# Engineering an antibody Fv against GlmS

The target is glutamine--fructose-6-phosphate aminotransferase [isomerizing] (GlmS) from Sulfurisphaera tokodaii.

Target sequence: VIEEIKNAERVIVIGAGTSYHAGLYFSIELNRLGINSLPVIASEYYNVRSKKGDLVFAISQSGETIDVLQGIRMMRNSGAKIISLTNVIESAIARESDYKIYMRAGPEIGVAATKTFTTQLASILFILSVLKKENLKKMEK

Starting Fv, numbered sequentially along each chain: VH: QLQLQESGPGLVKPSETLTLTCTVSGGSISSSSYYWVWIRQPPGKGLEWIGHISYSGRTYYNPSLKSRVTVSVDTSKNQFSLKLNSVAATDTALYYCARTFYGDLGSAFDIWGQGTLVTVSS VL: QSALTQPASVSGSPGQSITISCTGTSSDVGSYNLVSWYQQHPGKAPELMIYKVSNRPSGVSDRFSGSKSGNTASLTISGLQAEDEADYYCSSYTSDSTWVFGGGTKLTVL

A model of the two together, with the target as the first chain:
């Protein structure tokens, strides 16, 4: 996953609702690291032209967010590779992704959407911390 | 609370165009989280999804009706509409408008109008 | 056109549990966890009972539960009551980015 992010011409980050906001944060931090990134609200997916060399980072708690699924289908058909961040093994979005990251959140209970956002951010922060360490290594050389 | 109300003619002649409007009250039609839906039910029969539209005008249609159906949205009036061309007796049905929730936690038709009966007859 | 197969009718006595099946294909029920169930009393609009295969919206009795195995989803009603007598429809998202309904099941409470 880290190598795919580093080698992508552009990282498109797609999500709906709170997943979009987690993706927005990720996209901003990727750009700060010099990685070209575009955050996309899932319901607006068809306004985005994707191409070979693009990497799509799809964020979906259930793995069944319809606008995300439709977006990754369109972008994969245009040559992009897909990474999914989801909480459900063998969900539709996970099955249709080239690479899969699974969140370790517990079952959704009551207002558990807040817990899911926290685990999405934790996964994103971990990816960013690895990328930041590789930047520091380059500077030291 | 959000409510949906269908309006339009109860009787339409064969080969003419059926036009129905759904008025949304107690909430806004402008939201990236919702799609606005038409579903029909012929007398004594089951439910048929016709299609839906986003607040920005993006549409999806039942393939069996796609050549005859247009769904539109008017955010200034908080309304969305169904147009069905070239109607026949088989288009006689109770027509519902509904809301579909599209989100991380699932999707379903969670709010329905009361329905309006449309009869296609000479 | 019903793309999903439901039994035409089911019946049960008060207090019993009954199950209504909804059989689709690998291109709908089998591929997506986007099955929902609707209850329709005579002369009334449908009401959402179950979404995402097994989730109950707020206000729906915990006597209603849903499950799925392969291409078949199921609605189970426990502790059957007279007011449960209604028509029940399943719905599923499809690989063609459309929605389909089952043909409906009339539940009779004996």
């Amino acid at each position: 996953v880290i190598e795919e992010i580093k080698n992508a011409e552009r990282v498109i980050v797609i999500g709906a609702g709170t997943s979009y906001h987690a993706g927005l944060y990720f996209s901003i931090e990727l750009n700060r690291l010099g990685i070209n990134s575009l955050p996309v609200i899932a319901s607006e997916y068809y306004n985005v032209r994707s191409k070979k060399g693009d990497l799509v980072f799809a964020i979906s708690q259930s793995g069944e967010t319809i606008d995300v699924l439709q977006g990754i289908r369109m972008m994969r058909n245009s040559g992009a590779k897909i990474i999914s961040l989801t909480n459900v093994i063998e969900s539709a979005i996970a099955r249709e992704s080239d690479y899969k990251i699974y969140m370790r959140a517990g079952p959704e209970i009551g207002v558990a959407a807040t817990k899911t956002f926290t685990t999405q951010l934790a996964s994103i922060l971990f990816i960013l911390s690895v990328l930041k360490k590789e930047n520091l290594k380059k500077m030291e050389k | 609370q959000l409510q949906l109300q269908e309006s339009g003619p109860g009787l339409v002649k064969p080969s003419e165009t059926l036009t129905l409007t759904c008025t949304v009250s107690g909430g806004s039609i402008s939201s990236s989280s919702y799609y606005w839906v038409w579903i029909r039910q012929p007398p004594g029969k089951g439910l048929e999804w016709i299609g839906h539209i986003s607040y920005s005008g993006r549409t999806y249609y039942n393939p069996s009706l796609k050549s005859r159906v247009t769904v539109s949205v008017d955010t200034s009036k908080n309304q969305f509409s169904l147009k069905l061309n070239s109607v026949a007796a088989t288009d006689t049905a109770l027509y519902y408008c509904a809301r579909t929730f599209y989100g991380d936690l699932g999707s379903a038709f969670d709010i329905w109008g009361q329905g309006t009966l449309v009869t296609v007859s000479s | 056109q019903s793309a999903l197969t439901q039994p035409a009718s089911v019946s049960g006595s008060p207090g019993q549990s009954i199950t209504i099946s909804c059989t689709g294909t690998s291109s709908d029920v089998g591929s997506y966890n986007l099955v929902s169930w609707y209850q329709q009393h005579p002369g009334k609009a449908p009401e959402l009972m179950i979404y995402k295969v097994s989730n109950r919206p707020s206000g729906v009795s915990d006597r209603f539960s849903g499950s799925k195995s392969g291409n078949t989803a199921s609605l189970t009603i426990s502790g059957l009551q007279a007011e449960d007598e209604a028509d029940y429809y399943c719905s599923s998202y499809t690989s063609d980015s459309t929605w389909v309904f089952g043909g409906g099941t009339k539940l009779t409470v004996l």

All structures and outcomes here are model predictions, untested by experiment.

## The heavy-chain loops and CDR-L3

If heavy-chain Ser32→Arg/Tyr102→Trp and light-chain Ser97→Tyr are made together, binding is likely to be far poorer than for the starting design, our baseline. Heavy-chain Tyr102 in CDR-H3 rests against target Ile66, while the serines only graze the target. Tryptophan may be too bulky there, but the mutant has no reliable pose, so no edit can be singled out.

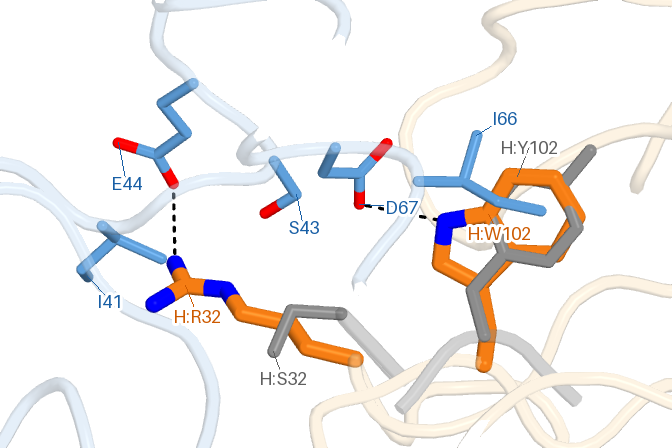
Heavy-chain Ser32→Arg/Tyr102→Trp near target Ile41, Ser43, Glu44, Ile66 and Asp67, with old side chains gray, new ones orange and target residues blue. Throughout, dashed lines are the polar contacts of just the one model drawn; the text goes by what most predictions agree on, which may be fewer bonds.

So, heavy-chain Tyr35→Val/Tyr102→Ile/Gly103→Gln/Asp104→Ser plus light-chain Leu34→Tyr versus the baseline: the mutant is predicted to bind far more weakly. In the baseline, heavy-chain Tyr35 hydrogen-bonds to target Asp67, heavy-chain Asp104 bonds to target Ser19 and Thr65, and light-chain Leu34 lies against target Glu64 and Ile66. Losing those polar groups while reshaping the packing is plausibly too much, though the model cannot place this mutant convincingly.

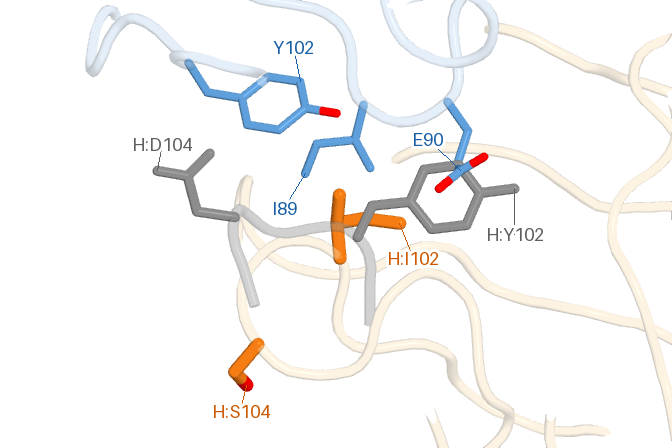
Heavy-chain Tyr102→Ile/Asp104→Ser, with the old binder overlaid on the new pose and target Ile89, Glu90 and Tyr102 drawn.

Next is heavy-chain Ser32→Arg/Leu105→Ser with light-chain Ser97→Tyr. Predicted call: binding is about the same. Arg32 in CDR-H1 forms a salt bridge with target Glu44, and Tyr97 in CDR-L3 settles against target Gln70 and Arg73. However, heavy-chain Ser105 lacks leucine's contact with target Glu108, and heavy-chain Asp104 loses its bond to the backbone of target Gln61. Gains and losses seem to cancel, and the baseline stands.

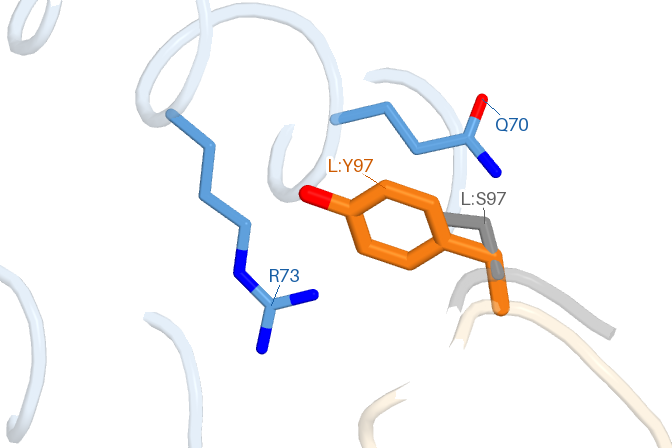
Light-chain Ser97→Tyr beside target Gln70 and Arg73.

Introducing heavy-chain Tyr102→Phe/Ser107→Tyr and light-chain Asn33→Lys/Tyr93→Leu sharply lowers predicted affinity. Both original tyrosines contact target Ile66, which heavy-chain Ser107 just brushes. Light-chain Tyr93 also hydrogen-bonds to target Gln70, and light-chain Asn33 holds target Glu64. Leucine cannot supply tyrosine's hydrogen bond, and a new ring could crowd target Ile66, but without a trustworthy pose these are guesses.

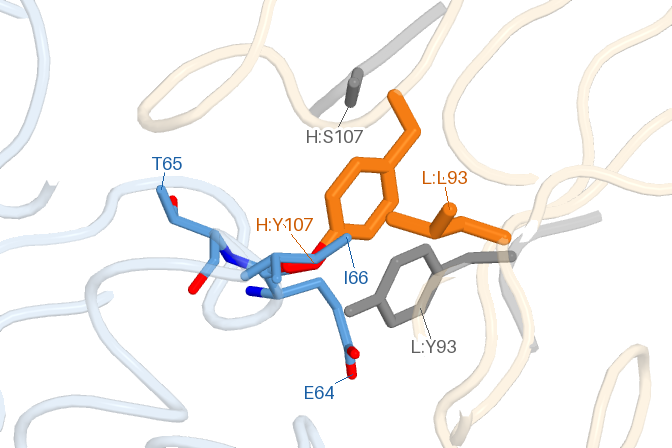
Heavy-chain Ser107→Tyr and light-chain Tyr93→Leu near target Glu64, Thr65 and Ile66, with the old binder overlaid on the new pose.

Bottom line on heavy-chain Ser32→Arg/His52→Tyr with light-chain Ser97→Tyr: much poorer predicted binding. His52 in CDR-H2 has no lasting target contact to lose, and the other two edits were tolerated alongside heavy-chain Leu105→Ser. No dependable pose emerges, and the contacts do not explain why.

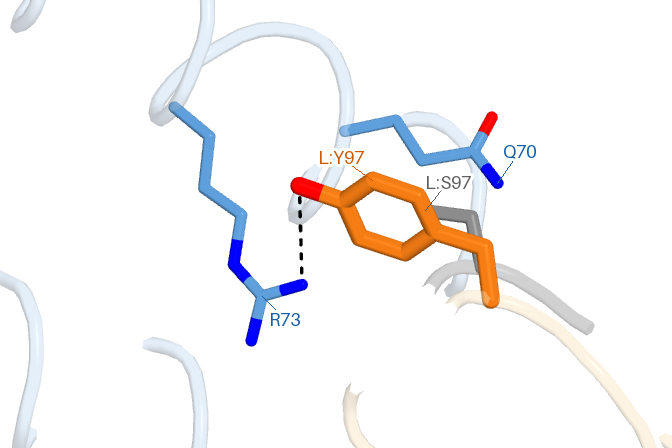
Light-chain Ser97→Tyr in this mutant, with target Gln70 and Arg73.

If heavy-chain Ser32→Arg/Ser54→Tyr/Phe101→Asp/Leu105→Ser and light-chain Ser97→Tyr are combined, binding is likely to be better, and all five edits enter the baseline. Where serine made no stable contact, Tyr54 in CDR-H2 packs against and hydrogen-bonds to target Ser43 and Glu44. Heavy-chain Arg32 lies along target Ile41 and bonds through its backbone to target Ser43, while light-chain Tyr97 leans on target Arg73.

Elsewhere, heavy-chain Tyr102 gains backbone-to-backbone bonds with target Ile66 and Asp67, while the losses include heavy-chain Tyr55's bond to target Glu44. Heavy-chain Tyr54 is an appealing explanation, since its ring carries a hydroxyl much farther than serine can, but its contribution is not isolated.

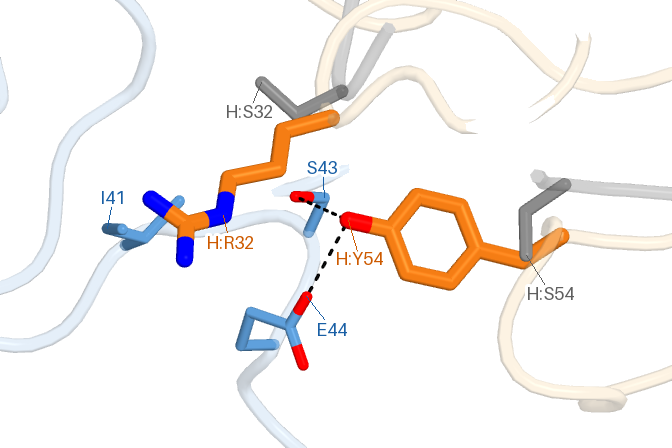
Heavy-chain Ser32→Arg/Ser54→Tyr with target Ile41, Ser43 and Glu44.

## The margins of CDR-H2 and CDR-H3

So, heavy-chain His52→Tyr/Asp101→Phe/Ser105→Leu versus the new baseline: they are expected to bind about equally. Tyr52 only skims target Gln70, and CDR-H3 positions 101 and 105 make no persistent contact before or after, which fits a neutral result. Tyr52 is tolerated here, so its earlier failure seems to depend on context. None of these edits is kept.

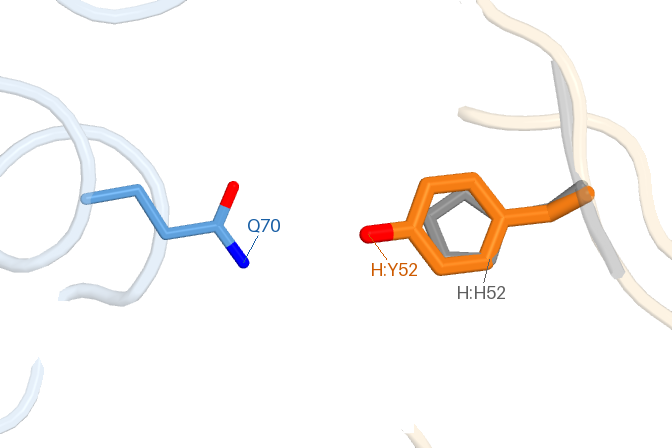
Heavy-chain His52→Tyr near target Gln70.

Now take heavy-chain Asp101→Phe/Ser105→Leu/Ser107→Asn. Predicted call: it probably reduces binding. Asn107 sits against target Ile66, as the baseline's serine does. Some CDR-H3 packing is gained, but heavy-chain Arg32 and Tyr60 lose hydrogen bonds to target Ser43 and Tyr45, respectively, and heavy-chain Tyr54 stops packing against target Glu44. Since the previous mutant tolerates both reversions, the larger polar amide may be nudging the heavy chain out of position.

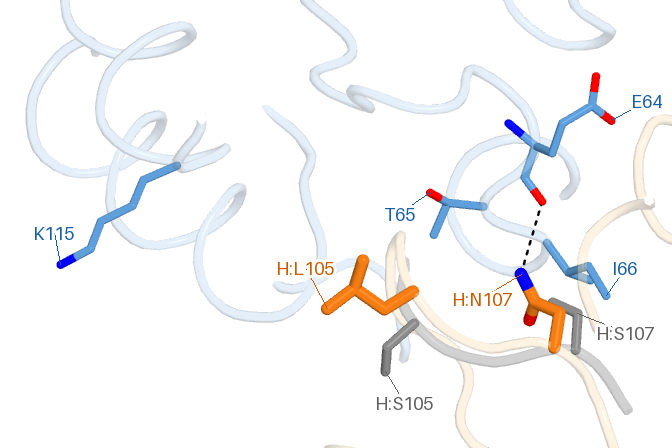
Heavy-chain Ser105→Leu/Ser107→Asn with target Glu64, Thr65, Ile66 and Lys115.

Introducing heavy-chain Asp101→Phe alone leaves predicted affinity about where it is. Neither side chain engages the target, and although heavy-chain Tyr102 loses its backbone bonds to target Ile66 and Asp67, there is no clear cost. Asp101 stays in the baseline, but is unlikely to account for the earlier gain.

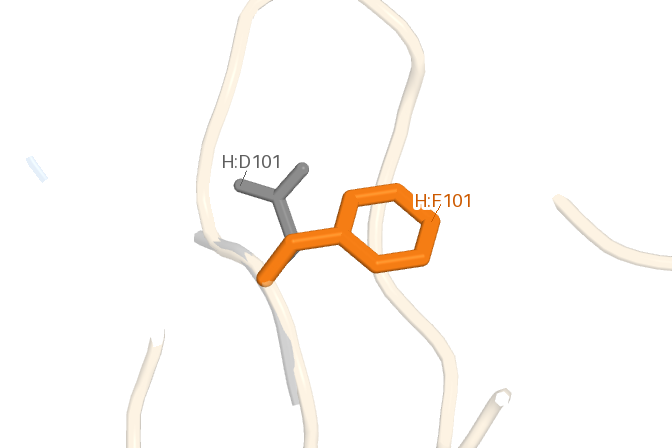
Heavy-chain Asp101→Phe, with no target residue near enough to draw.

## CDR-L1

Bottom line on light-chain Ser31→Tyr: improved predicted binding. Serine offers only a backbone hydrogen bond to target Arg95. Tyrosine keeps it, packs against that arginine and adds a hydrogen bond to target Glu96. An aromatic ring tipped with a hydroxyl seems well suited to these adjacent charged residues on a helix. Light-chain Tyr97 also trades target Arg73 for packing on Ile66 and a bond to Asp67. This single edit earns the credit and joins the baseline.

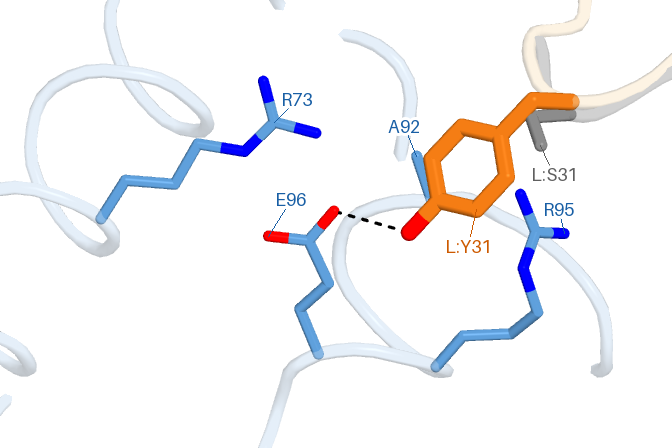
Light-chain Ser31→Tyr with target Arg73, Ala92, Arg95 and Glu96.

If light-chain Asn33→Val is made, binding is likely to be far poorer. Asparagine nestles against target Glu64 and hydrogen-bonds to it through the backbone, whereas the mutant has no credible pose. Valine has the same backbone groups, so the inference is that its branched, nonpolar side chain distorts the loop or sits badly beside the carboxylate. Asn33 stays.

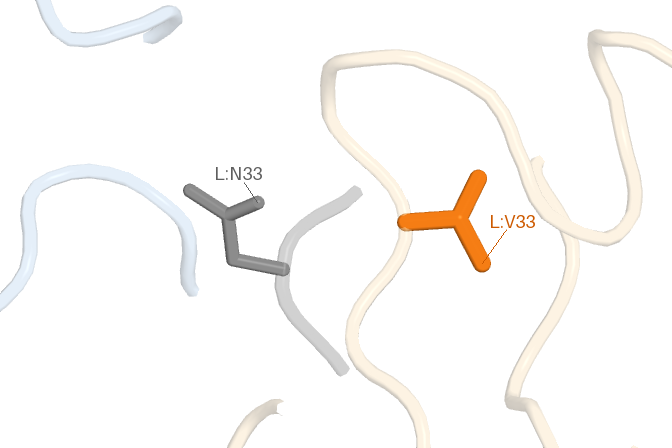
Light-chain Asn33→Val, with the old binder overlaid on the new pose and no target residue within drawing range.

## CDR-H2 and the tip of CDR-H3

So, heavy-chain Ser56→Arg/Asp104→Glu/Ser107→Val versus the baseline: the mutant is predicted to bind more tightly, and all three edits carry forward. Arg56 turns an idle CDR-H2 position into packing and a salt bridge with target Glu44. Glu104, one methylene longer than aspartate, keeps the bond to target Ser19 and exchanges target Thr65 for the side chain and backbone of Thr18. Val107 gives up serine's contact with target Ile66. The new polar contacts plausibly drive the gain, but the edits cannot be separated.

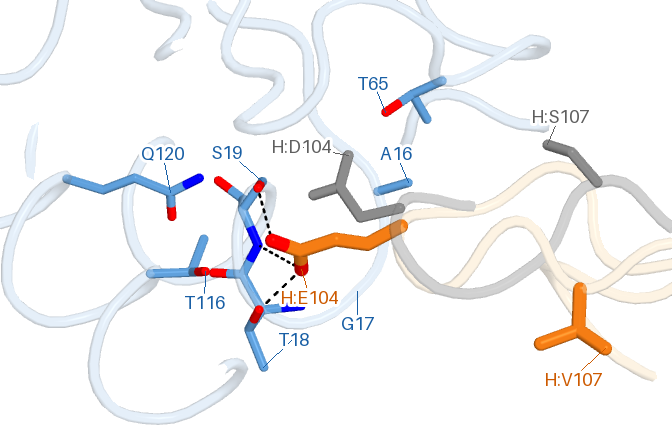
Heavy-chain Asp104→Glu/Ser107→Val with target residues including Thr18, Ser19 and Thr65.

On to heavy-chain Gly103→His. Predicted call: essentially no change in binding. Glycine lightly touches target Ala16 and Thr65, and histidine makes firmer contact with Ala16. Neighboring heavy-chain Glu104 loses its bond to target Ser19 but gains bonds to target Ser60 and the Ser62 backbone. This looks like an even exchange, and the baseline keeps glycine.

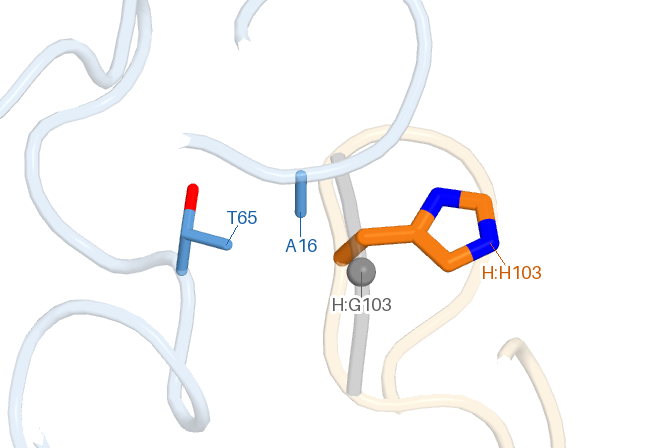
Heavy-chain Gly103→His beside target Ala16 and Thr65.

Introducing heavy-chain Glu104→Thr greatly lowers predicted affinity. Threonine rests on target Ala16 and Gly17, but the hydrogen bonds to target Thr18 and Ser19 disappear. Light-chain Asn33 and Tyr97 also lose bonds, and new contacts from heavy-chain Arg58 and Tyr60 do not compensate. A short, neutral side chain apparently cannot replace a carboxylate among these hydrogen-bond donors. That reading also fits aspartate working here and serine appearing in a much weaker mutant.

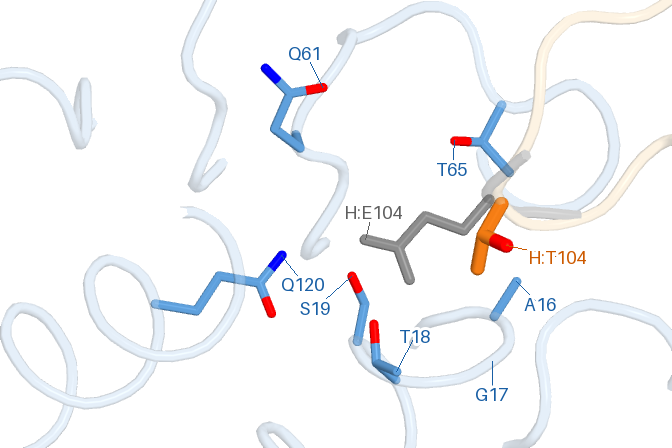
Heavy-chain Glu104→Thr with target residues including Ala16, Gly17, Thr18 and Ser19.

## The interface as a whole

The best design carries heavy-chain Ser32→Arg/Ser54→Tyr/Ser56→Arg/Phe101→Asp/Asp104→Glu/Leu105→Ser/Ser107→Val and light-chain Ser31→Tyr/Ser97→Tyr. It is predicted to bind far better than the start, with a confidently modelled interface.

Final sequence: VH: QLQLQESGPGLVKPSETLTLTCTVSGGSISSRSYYWVWIRQPPGKGLEWIGHIYYRGRTYYNPSLKSRVTVSVDTSKNQFSLKLNSVAATDTALYYCARTDYGESGVAFDIWGQGTLVTVSS VL: QSALTQPASVSGSPGQSITISCTGTSSDVGYYNLVSWYQQHPGKAPELMIYKVSNRPSGVSDRFSGSKSGNTASLTISGLQAEDEADYYCSSYTSDYTWVFGGGTKLTVL

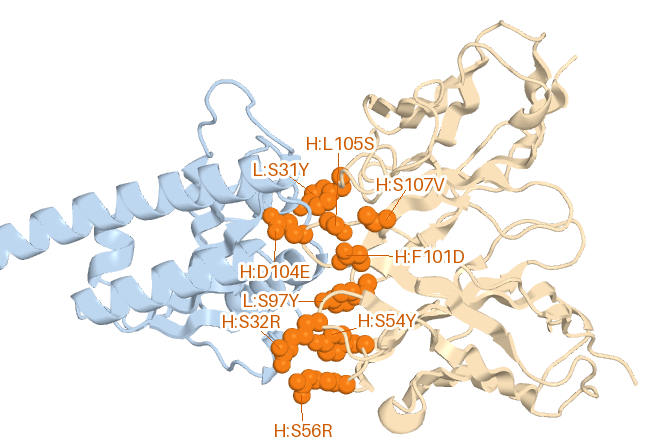
The final complex, with the target pale blue, the binder pale orange and side chains that differ from the start as orange spheres.

The predictions favor a hydrophobic cluster around target Ile66, built from heavy-chain Tyr102 and light-chain Leu34, Tyr93, Tyr97 and Trp99. Beside it, heavy-chain Tyr35 and light-chain Tyr32 hydrogen-bond to target Asp67 and Arg73, respectively.

Single edits give the clearest preferences: a carboxylate at heavy-chain 104 for target Thr18 and Ser19, tyrosine at light-chain 31 for target Arg95 and Glu96, and asparagine at light-chain 33 for target Glu64. Combined edits also support long, hydrogen-bonding side chains facing target Ile41, Ser43 and Glu44, here heavy-chain Arg32, Tyr54 and Arg56.

Heavy-chain 101, 103 and 105 look tolerant of the swaps that were tested in well-placed mutants. The predictions argue against a short, neutral residue at heavy-chain 104, valine at light-chain 33 and, less firmly, asparagine at heavy-chain 107. Replacing heavy-chain Tyr102 also looks risky: every mutant that does so fares badly, although each carries other edits too.